Our target was a UPAR/Ly6 domain-containing protein from Ciona intestinalis: MYLNYFVRPPRRGLRCLVCYKARSHEECEATGTIKRCLRNEQQCATDIRTLNWGRKEITKYCKQEAACLNERKQNPVDCRNNGPNKLCRCCCGSDLCNMDATLCTGSI

We started from this 94-residue minibinder: QDQEDDDDDDDEAEEARLLRRRIRVLLRVIEKMMSDNGEGSDDARRLIRFIRRLLDSADDDEFSVEILQIILDILKDMFRELRARRAARRAASQ

The predicted pose of the binder on its target:
């Protein structure tokens, strides 16, 4: 917890990438917005919907932890579907963690 | 030029590094959009290549956060314009 001289700069909330219906994680990263979340939003979310011919719609945003827990209960049903309209929802709790495509659920 | 770069983790240095990464990603996204559908002018392609070369040859601290943000905003405007032209063409062809 304390080691030495600790600087505690908690002046800022968690940062998450925000984008709406991007075609790829790269498009989302480049054209999205980095938002400092509200105090009660302690998770970064990524929703990946797979459409026709394997095309993806990716939405990222700040999210409350309770919502993350409730929605993850849907993944065994919604994210396992190998047909069209597969929807995978994942959350992570470190700064800017939803920028990296490799950290979302196995839909990638 | 980079003489006293301490090794440090300055918030500004990290912000600049994040902006350079996002600029490089956006350059790739725009090039792919122009290539996939033949959209974009020769001038736009030349600008994209120029910005990419400029960033590749510059020292890490050569551009300030403010300048990097301006470059990113210009590229975002270019991306939005290309998407709007594509959407208008698809609507006109239906």
């Amino acid at each position: 917890m304390y080691l030495n001289y600790f600087v505690r700069p908690p002046r800022r909330g968690l940062r998450c990438l925000v984008c709406y219906k991007a075609r790829s994680h790269e498009e989302c990263e480049a054209t999205g917005t980095i938002k400092r979340c509200l105090r009660n939003e302690q998770q970064c979310a990524t929703d990946i919907r797979t459409l026709n011919w394997g095309r993806k719609e990716i939405t990222k945003y700040c999210k409350q932890e309770a919502a993350c827990l409730n929605e993850r209960k849907q993944n065994p049903v919604d994210c396992r579907n190998n047909g069209p309209n597969k929807l995978c929802r994942c959350c992570c709790g470190s700064d800017l963690c939803n920028m990296d495509a490799t950290l979302c659920t196995g839909s990638i | 030029q980079d003489q006293e770069d301490d090794d440090d983790d300055d918030d500004e240095a990290e912000e600049a590094r994040l902006l350079r990464r996002r600029i490089r990603v956006l350059l790739r996204v725009i090039e792919k959009m122009m290539s996939d559908n033949g959209e974009g002018s020769d001038d736009a392609r030349r600008l994209i290549r120029f910005i990419r070369r400029l960033l590749d040859s510059a020292d890490d601290d050569e551009f300030s956060v403010e300048i990097l943000q301006i470059i990113l905003d210009i590229l975002k405007d270019m991306f939005r314009e290309l998407r709007a032209r594509r959407a208008a063409r698809r609507a006109a062809s239906q």

The site centred on a target helix carrying Glu26, Glu27, Glu29, Ala30 and Thr31, followed by Gly32 in a loop and Ile34 on a strand. Around it lay the target's Arg12, Arg15, Arg23, Leu96, Met99 and Asp100. The binder met this surface with helices 1 and 3.

Every structure and binding outcome here was predicted by computer, and none was measured at the bench. A script chose the swaps, always applying them to the best design so far.

The first mutant was K76L+R90K, on helix 3. The binder's Lys76 had rested against target Thr31, and its Arg90 near the similarly charged target Arg23. Predicted affinity decreased. The mutant could not be placed reliably on the target, so there were no contacts to say which swap was responsible.

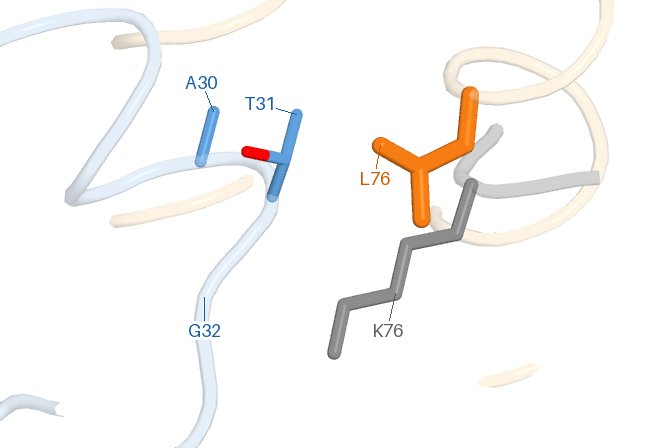
K76L beside target Ala30, Thr31 and Gly32, with the old side chain gray, the new one orange and target residues blue. Dashes in these pictures mark polar contacts in a single prediction; only those that persist from model to model count as bonds in the text.

K76Y changed only that lysine, bringing an aromatic ring to the spot beside target Thr31. Predicted binding was far weaker, again without a dependable pose. Perhaps a rigid ring could not fit where a slender, flexible chain had lain.

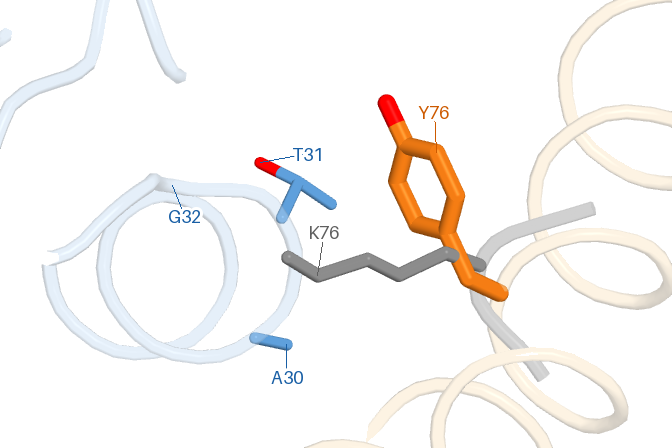
K76Y near target Ala30, Thr31 and Gly32.

D7L+V29L took us to helix 1, where binder Asp7 had no steady partner and Val29 lay against target Glu26. Predicted affinity increased, and both swaps were carried forward. Leu7 only grazed target Arg12, while Leu29 reached both Glu26 and Glu27 on the target, and binder Arg22 gained packing against target Glu29. The longer side chain at 29 plausibly covered more of the glutamates' carbon stems, though neither swap was tested alone.

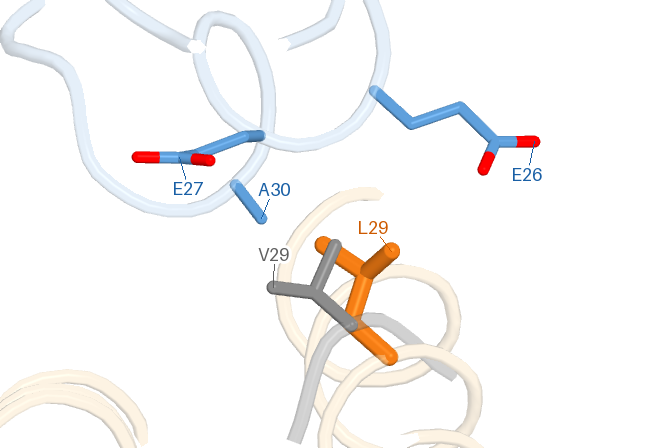
V29L with target Glu26, Glu27 and Ala30.

F79M replaced a helix 3 phenylalanine that had lain across target Glu27 and Thr31. The result was lower predicted affinity. Methionine merely brushed Thr31, and binder Arg83 stopped packing against target Arg23. A broad ring seemed to cover this stretch better than a narrow chain.

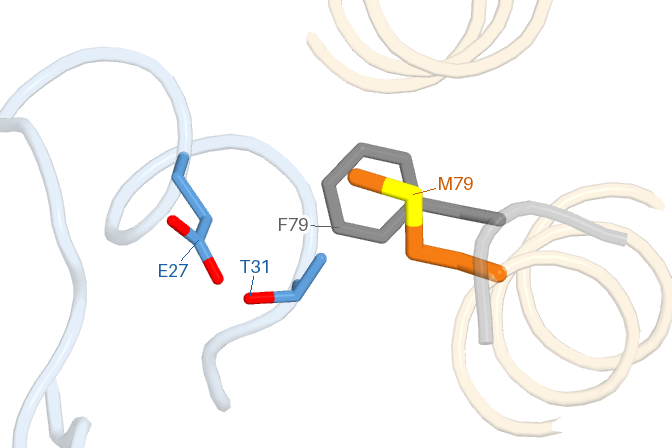
F79M opposite target Glu27 and Thr31.

One turn along came R83W. Binder Arg83 had formed a salt bridge with target Glu27 while leaning on target Arg23, another positive charge. Predicted binding was essentially unchanged, and the swap was not kept. Tryptophan retained the packing on Arg23, so losing the salt bridge may have been offset by relieving the repulsion.

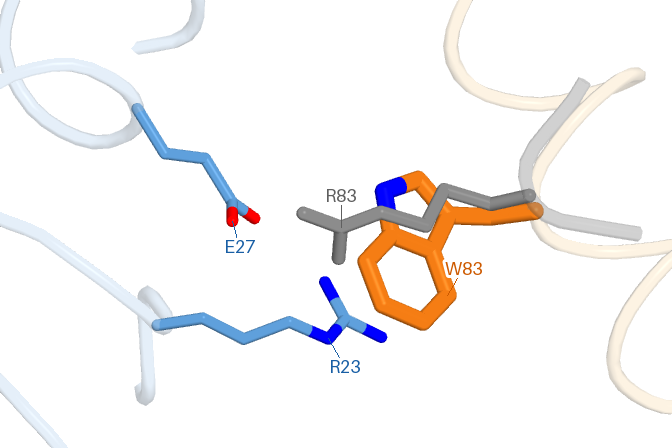
R83W with target Arg23 and Glu27.

In R21Y+L72F, the original binder Arg21 had packed against target Glu29 and made salt bridges to it and to target Asp100, while Leu72 had scarcely reached target Ala30. This mutant had weaker predicted binding. Tyr21 hydrogen-bonded to Glu29 and lay against target Met99, and Phe72 stayed marginal. Binder Arg22 shifted its packing from Glu29 to Met99, and binder Glu14 lost its bridge to target Arg15. The missing charge pairs were a likely cost, though the two swaps could not be separated.

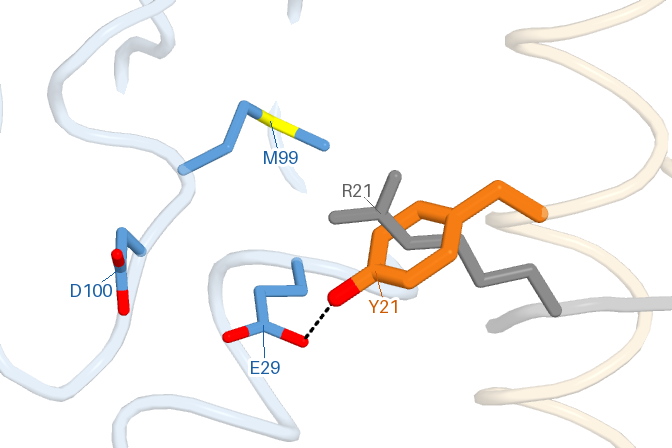
R21Y among target Glu29, Met99 and Asp100.

R21V+R83V put short, branched side chains in place of two binder arginines, one bridging to target Glu29 and Asp100, the other to target Glu27. Predicted affinity decreased sharply, and no trustworthy pose emerged. Removing reach and charge from both helices at once may have been too much.

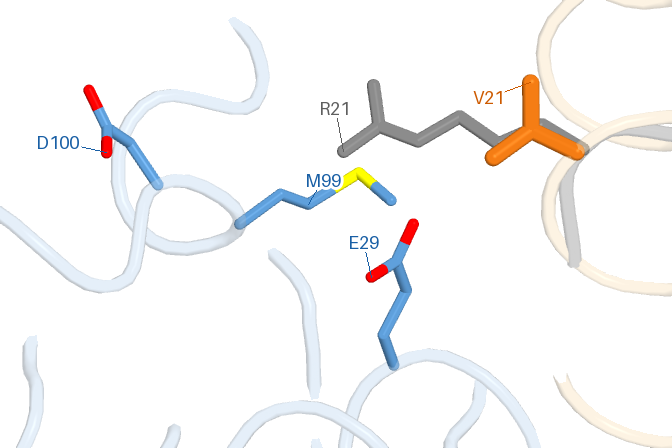
R21V with target Glu29, Met99 and Asp100.

D11N+R21Y neutralized binder Asp11, which had paired with target Arg12, along with the arginine that held target Glu29 and Asp100. Predicted affinity was lower. Asn11 made only a glancing contact with Arg12, Tyr21 packed against and hydrogen-bonded to Glu29, and binder Arg22 lost its packing there. Both Tyr21 mutants suggested that a neutral hydrogen bond was a poor substitute for salt bridges, although each carried a second swap.

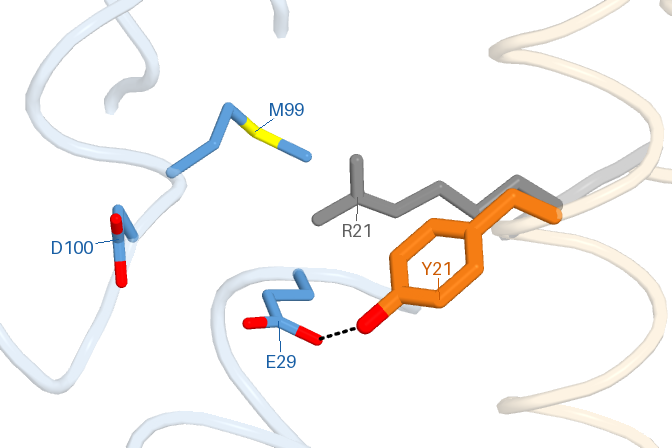
R21Y beside target Glu29, Met99 and Asp100.

K76S returned to binder Lys76, which in the best design so far both lay on target Thr31 and hydrogen-bonded to the backbone of target Gly32. Predicted binding became weaker. Serine made neither contact and just skimmed target Ala30. Taken with the leucine and tyrosine results, this suggested a need for a long, flexible hydrogen-bond donor.

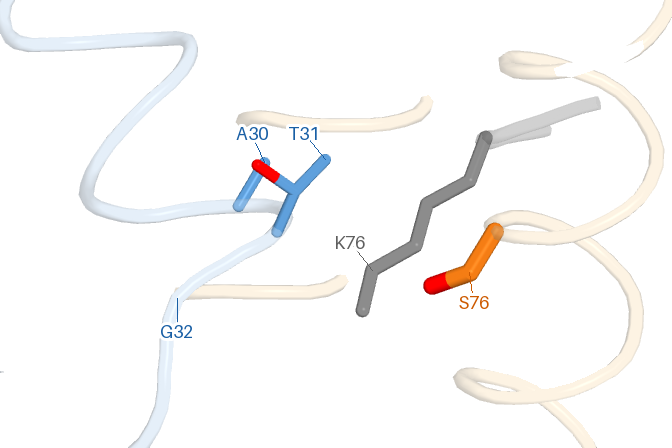
K76S with target Ala30, Thr31 and Gly32.

Next was E14I+R83Y. Binder Glu14 had bridged to target Arg15 while sitting near the negative target Asp95, and binder Arg83 had touched target Arg23 and Glu27. The pair decreased predicted affinity. Ile14 found no lasting partner, Tyr83 kept only the packing on Arg23, and binder Leu29 came away from Glu27. Since another aromatic had been tolerated at 83, the lost bridge to Arg15 was the likelier cause.

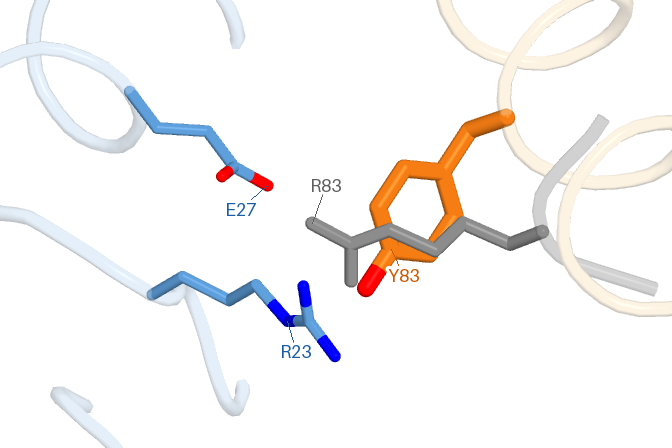
R83Y near target Arg23 and Glu27.

L26A trimmed a helix 1 leucine that had pressed against target Ala30. Predicted binding was stronger, and this became the best design so far. Ala26 hardly touched Ala30, and binder Val25 lost its packing there too, so the contacts did not explain the gain. Possibly the smaller side chain relieved crowding.

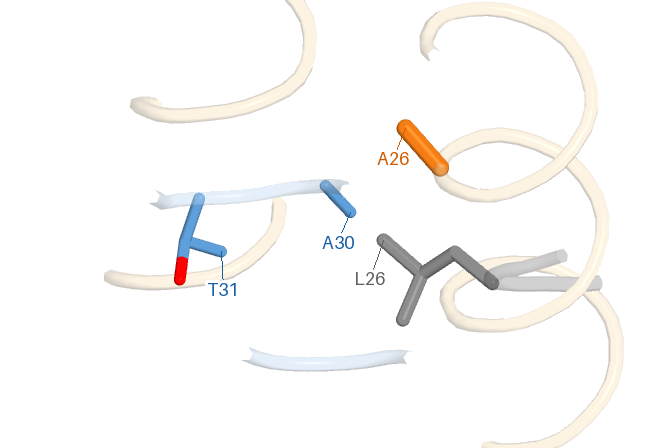
L26A opposite target Ala30 and Thr31.

D2I+D11E altered the early part of helix 1, where binder Asp2 had no regular contact and Asp11 now only grazed target Arg12. Predicted affinity stayed about level, and neither swap was adopted. Neither new residue engaged the target steadily, consistent with positions at the fringe of the interface.

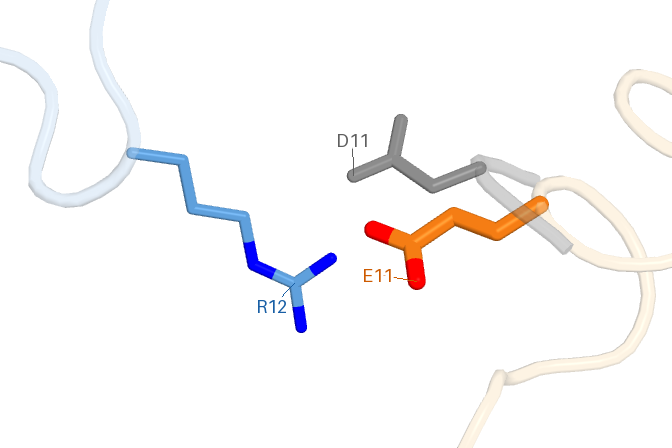
D11E with target Arg12.

L18I+R22Q lay farther along that helix. Binder Leu18 had rested on target Ile34. Binder Arg22 had hydrogen-bonded to the backbone of target Glu29 and Gly32 while packing against target Glu29, Ile34 and Met99. Predicted affinity came out lower. Ile18 touched target Ile34, Leu96 and Met99, and Gln22 kept the backbone bonds but no longer packed on Ile34 or Met99. Arginine's length or charge may therefore have mattered beyond those bonds, though Ile18 could have contributed.

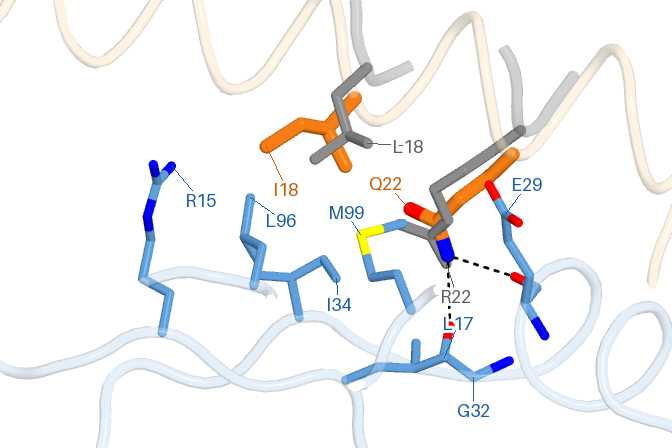
L18I+R22Q with target residues including Glu29, Gly32, Ile34, Leu96 and Met99.

E14P+L72F replaced the binder glutamate paired with target Arg15 and the leucine at the edge of target Ala30. Weaker predicted binding followed. Phe72 did settle against Ala30, but Pro14 had no stable contact, and binder Lys76 lost its hold on target Thr31 and Gly32. Proline may have disturbed helix 1 besides removing the salt bridge, or the ring may have displaced helix 3.

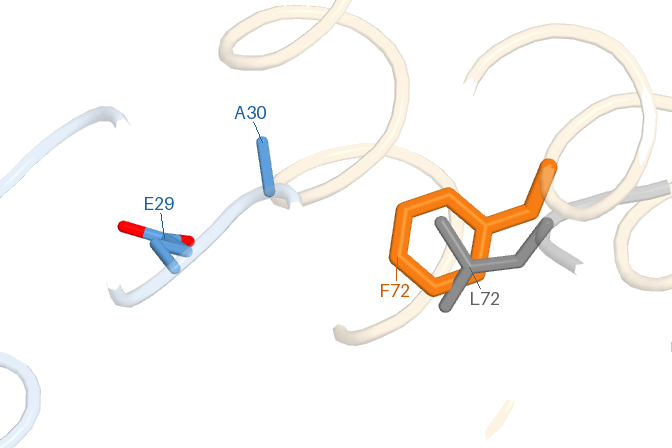
L72F near target Glu29 and Ala30.

R22M changed binder Arg22 alone, with its bonds to the target backbone and its packing on target Glu29, Ile34 and Met99. Predicted affinity was far lower. Methionine kept only the Ile34 contact, and new packing of binder Leu18 on Met99 and binder Ala26 on target Ala30 did not compensate. A methionine side chain cannot donate hydrogen bonds, which pointed to the backbone bonds as a main anchor.

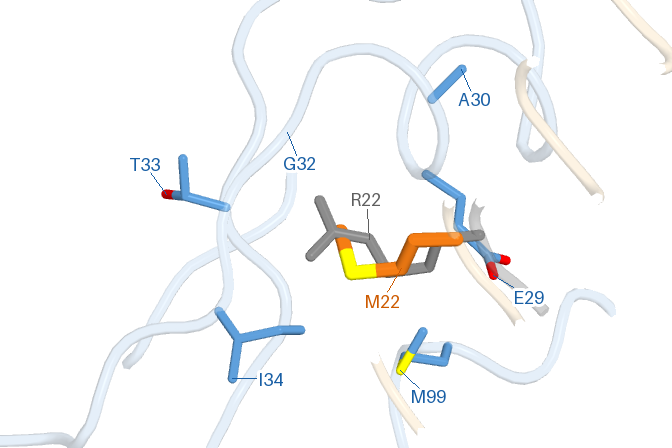
R22M with target Glu29, Gly32, Ile34 and Met99.

R22E+L29V reversed the charge of that same arginine and shortened binder Leu29, which had spanned target Glu26 and Glu27. Predicted binding was much weaker, with no reliable arrangement of the two proteins. A carboxylate would probably be unwelcome beside backbone oxygens and target Glu29, and valine may have given up leucine's reach.

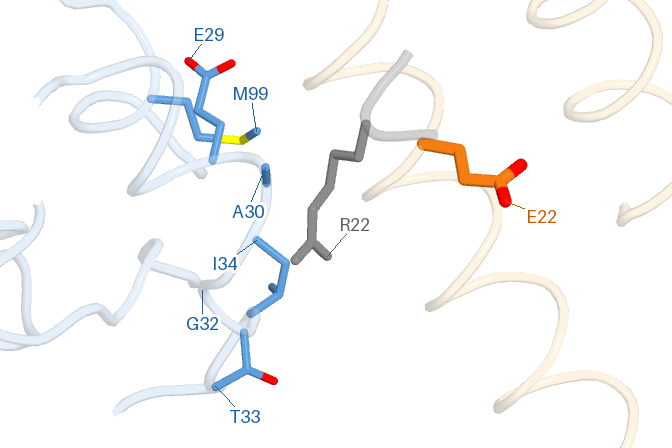
R22E beside target Glu29, Gly32, Ile34 and Met99.

R22S+L29M put serine where the binder had held the target backbone, and methionine where it had covered target Glu26 and Glu27. Predicted affinity decreased greatly, and the pose was too uncertain to read. Serine can donate a hydrogen bond but was presumably too short, and methionine's share remained unknown.

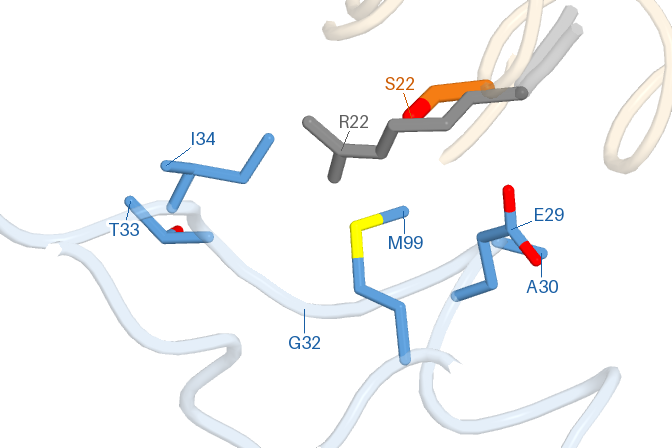
R22S near target Glu29, Gly32, Ile34 and Met99.

Q1G+I71M changed the binder's first residue and an isoleucine on helix 3, neither in steady contact with the target. Predicted binding barely moved, and the swaps were left behind. The replacements also made no lasting contact, which probably explained the indifference.

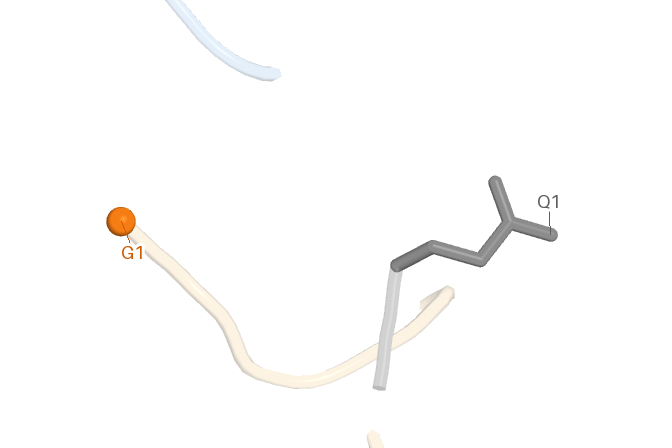
Q1G with the old binder laid onto the new pose and no target residue close enough to draw.

In E14D+F79Y, binder Glu14 had paired with target Arg15 close to target Asp95, and binder Phe79 had covered target Glu27 and Thr31. Predicted affinity was higher, and both swaps were kept. Asp14 held the salt bridge without the close approach to Asp95. Tyr79 preserved the ring's packing and added a hydrogen bond to Glu27, although binder Arg28 lost a bridge to target Glu26. Less repulsion, the new bond, or both could have accounted for the gain.

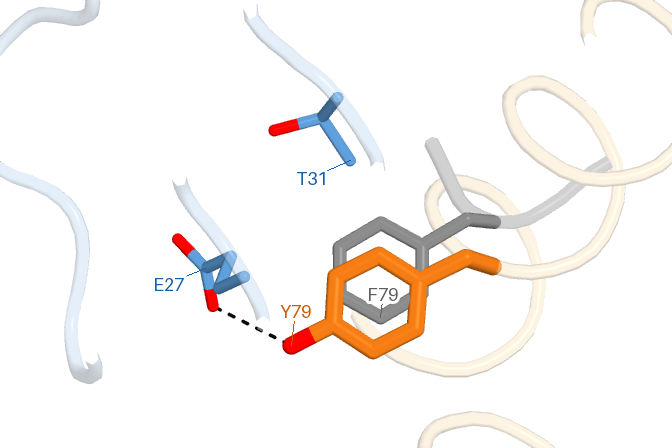
F79Y with target Glu27 and Thr31.

That left D7L+E14D+L26A+V29L+F79Y as the best design overall, with a confidently modelled interface and far stronger predicted binding than the start: QDQEDDLDDDDEADEARLLRRRIRVALRLIEKMMSDNGEGSDDARRLIRFIRRLLDSADDDEFSVEILQIILDILKDMYRELRARRAARRAASQ

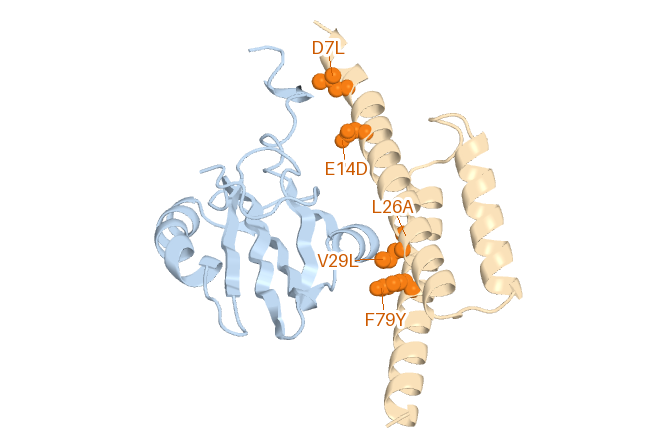
The whole final complex, target pale blue and binder pale orange, with side chains that differ from the start as orange spheres.

So what did this target want from a binder? Above all, the predictions favored arginine at binder position 22, long enough to lie against target Ile34 while bonding to the backbone of target Glu29 and Gly32. They also favored binder Lys76, reaching Gly32 from the other helix, and, on evidence from paired swaps, binder Arg21 between target Glu29 and Asp100.

Around those anchors, the preferred binder had a ring at 79, a leucine at 29 across target Glu26 and Glu27, and a small alanine at 26 facing target Ala30. An acid at 14 met target Arg15, with Asp14 and Tyr79 faring best as a pair. Binder position 83 tolerated tryptophan, and swaps at 1, 2 and 71 made little difference.

The predictions argued against removing the charge at binder positions 14, 21 or 22, exchanging Lys76 for something short or bulky, and trading the ring at 79 for a flexible chain. On this surface, extra hydrophobic contact did not make up for the loss of a well-placed polar anchor.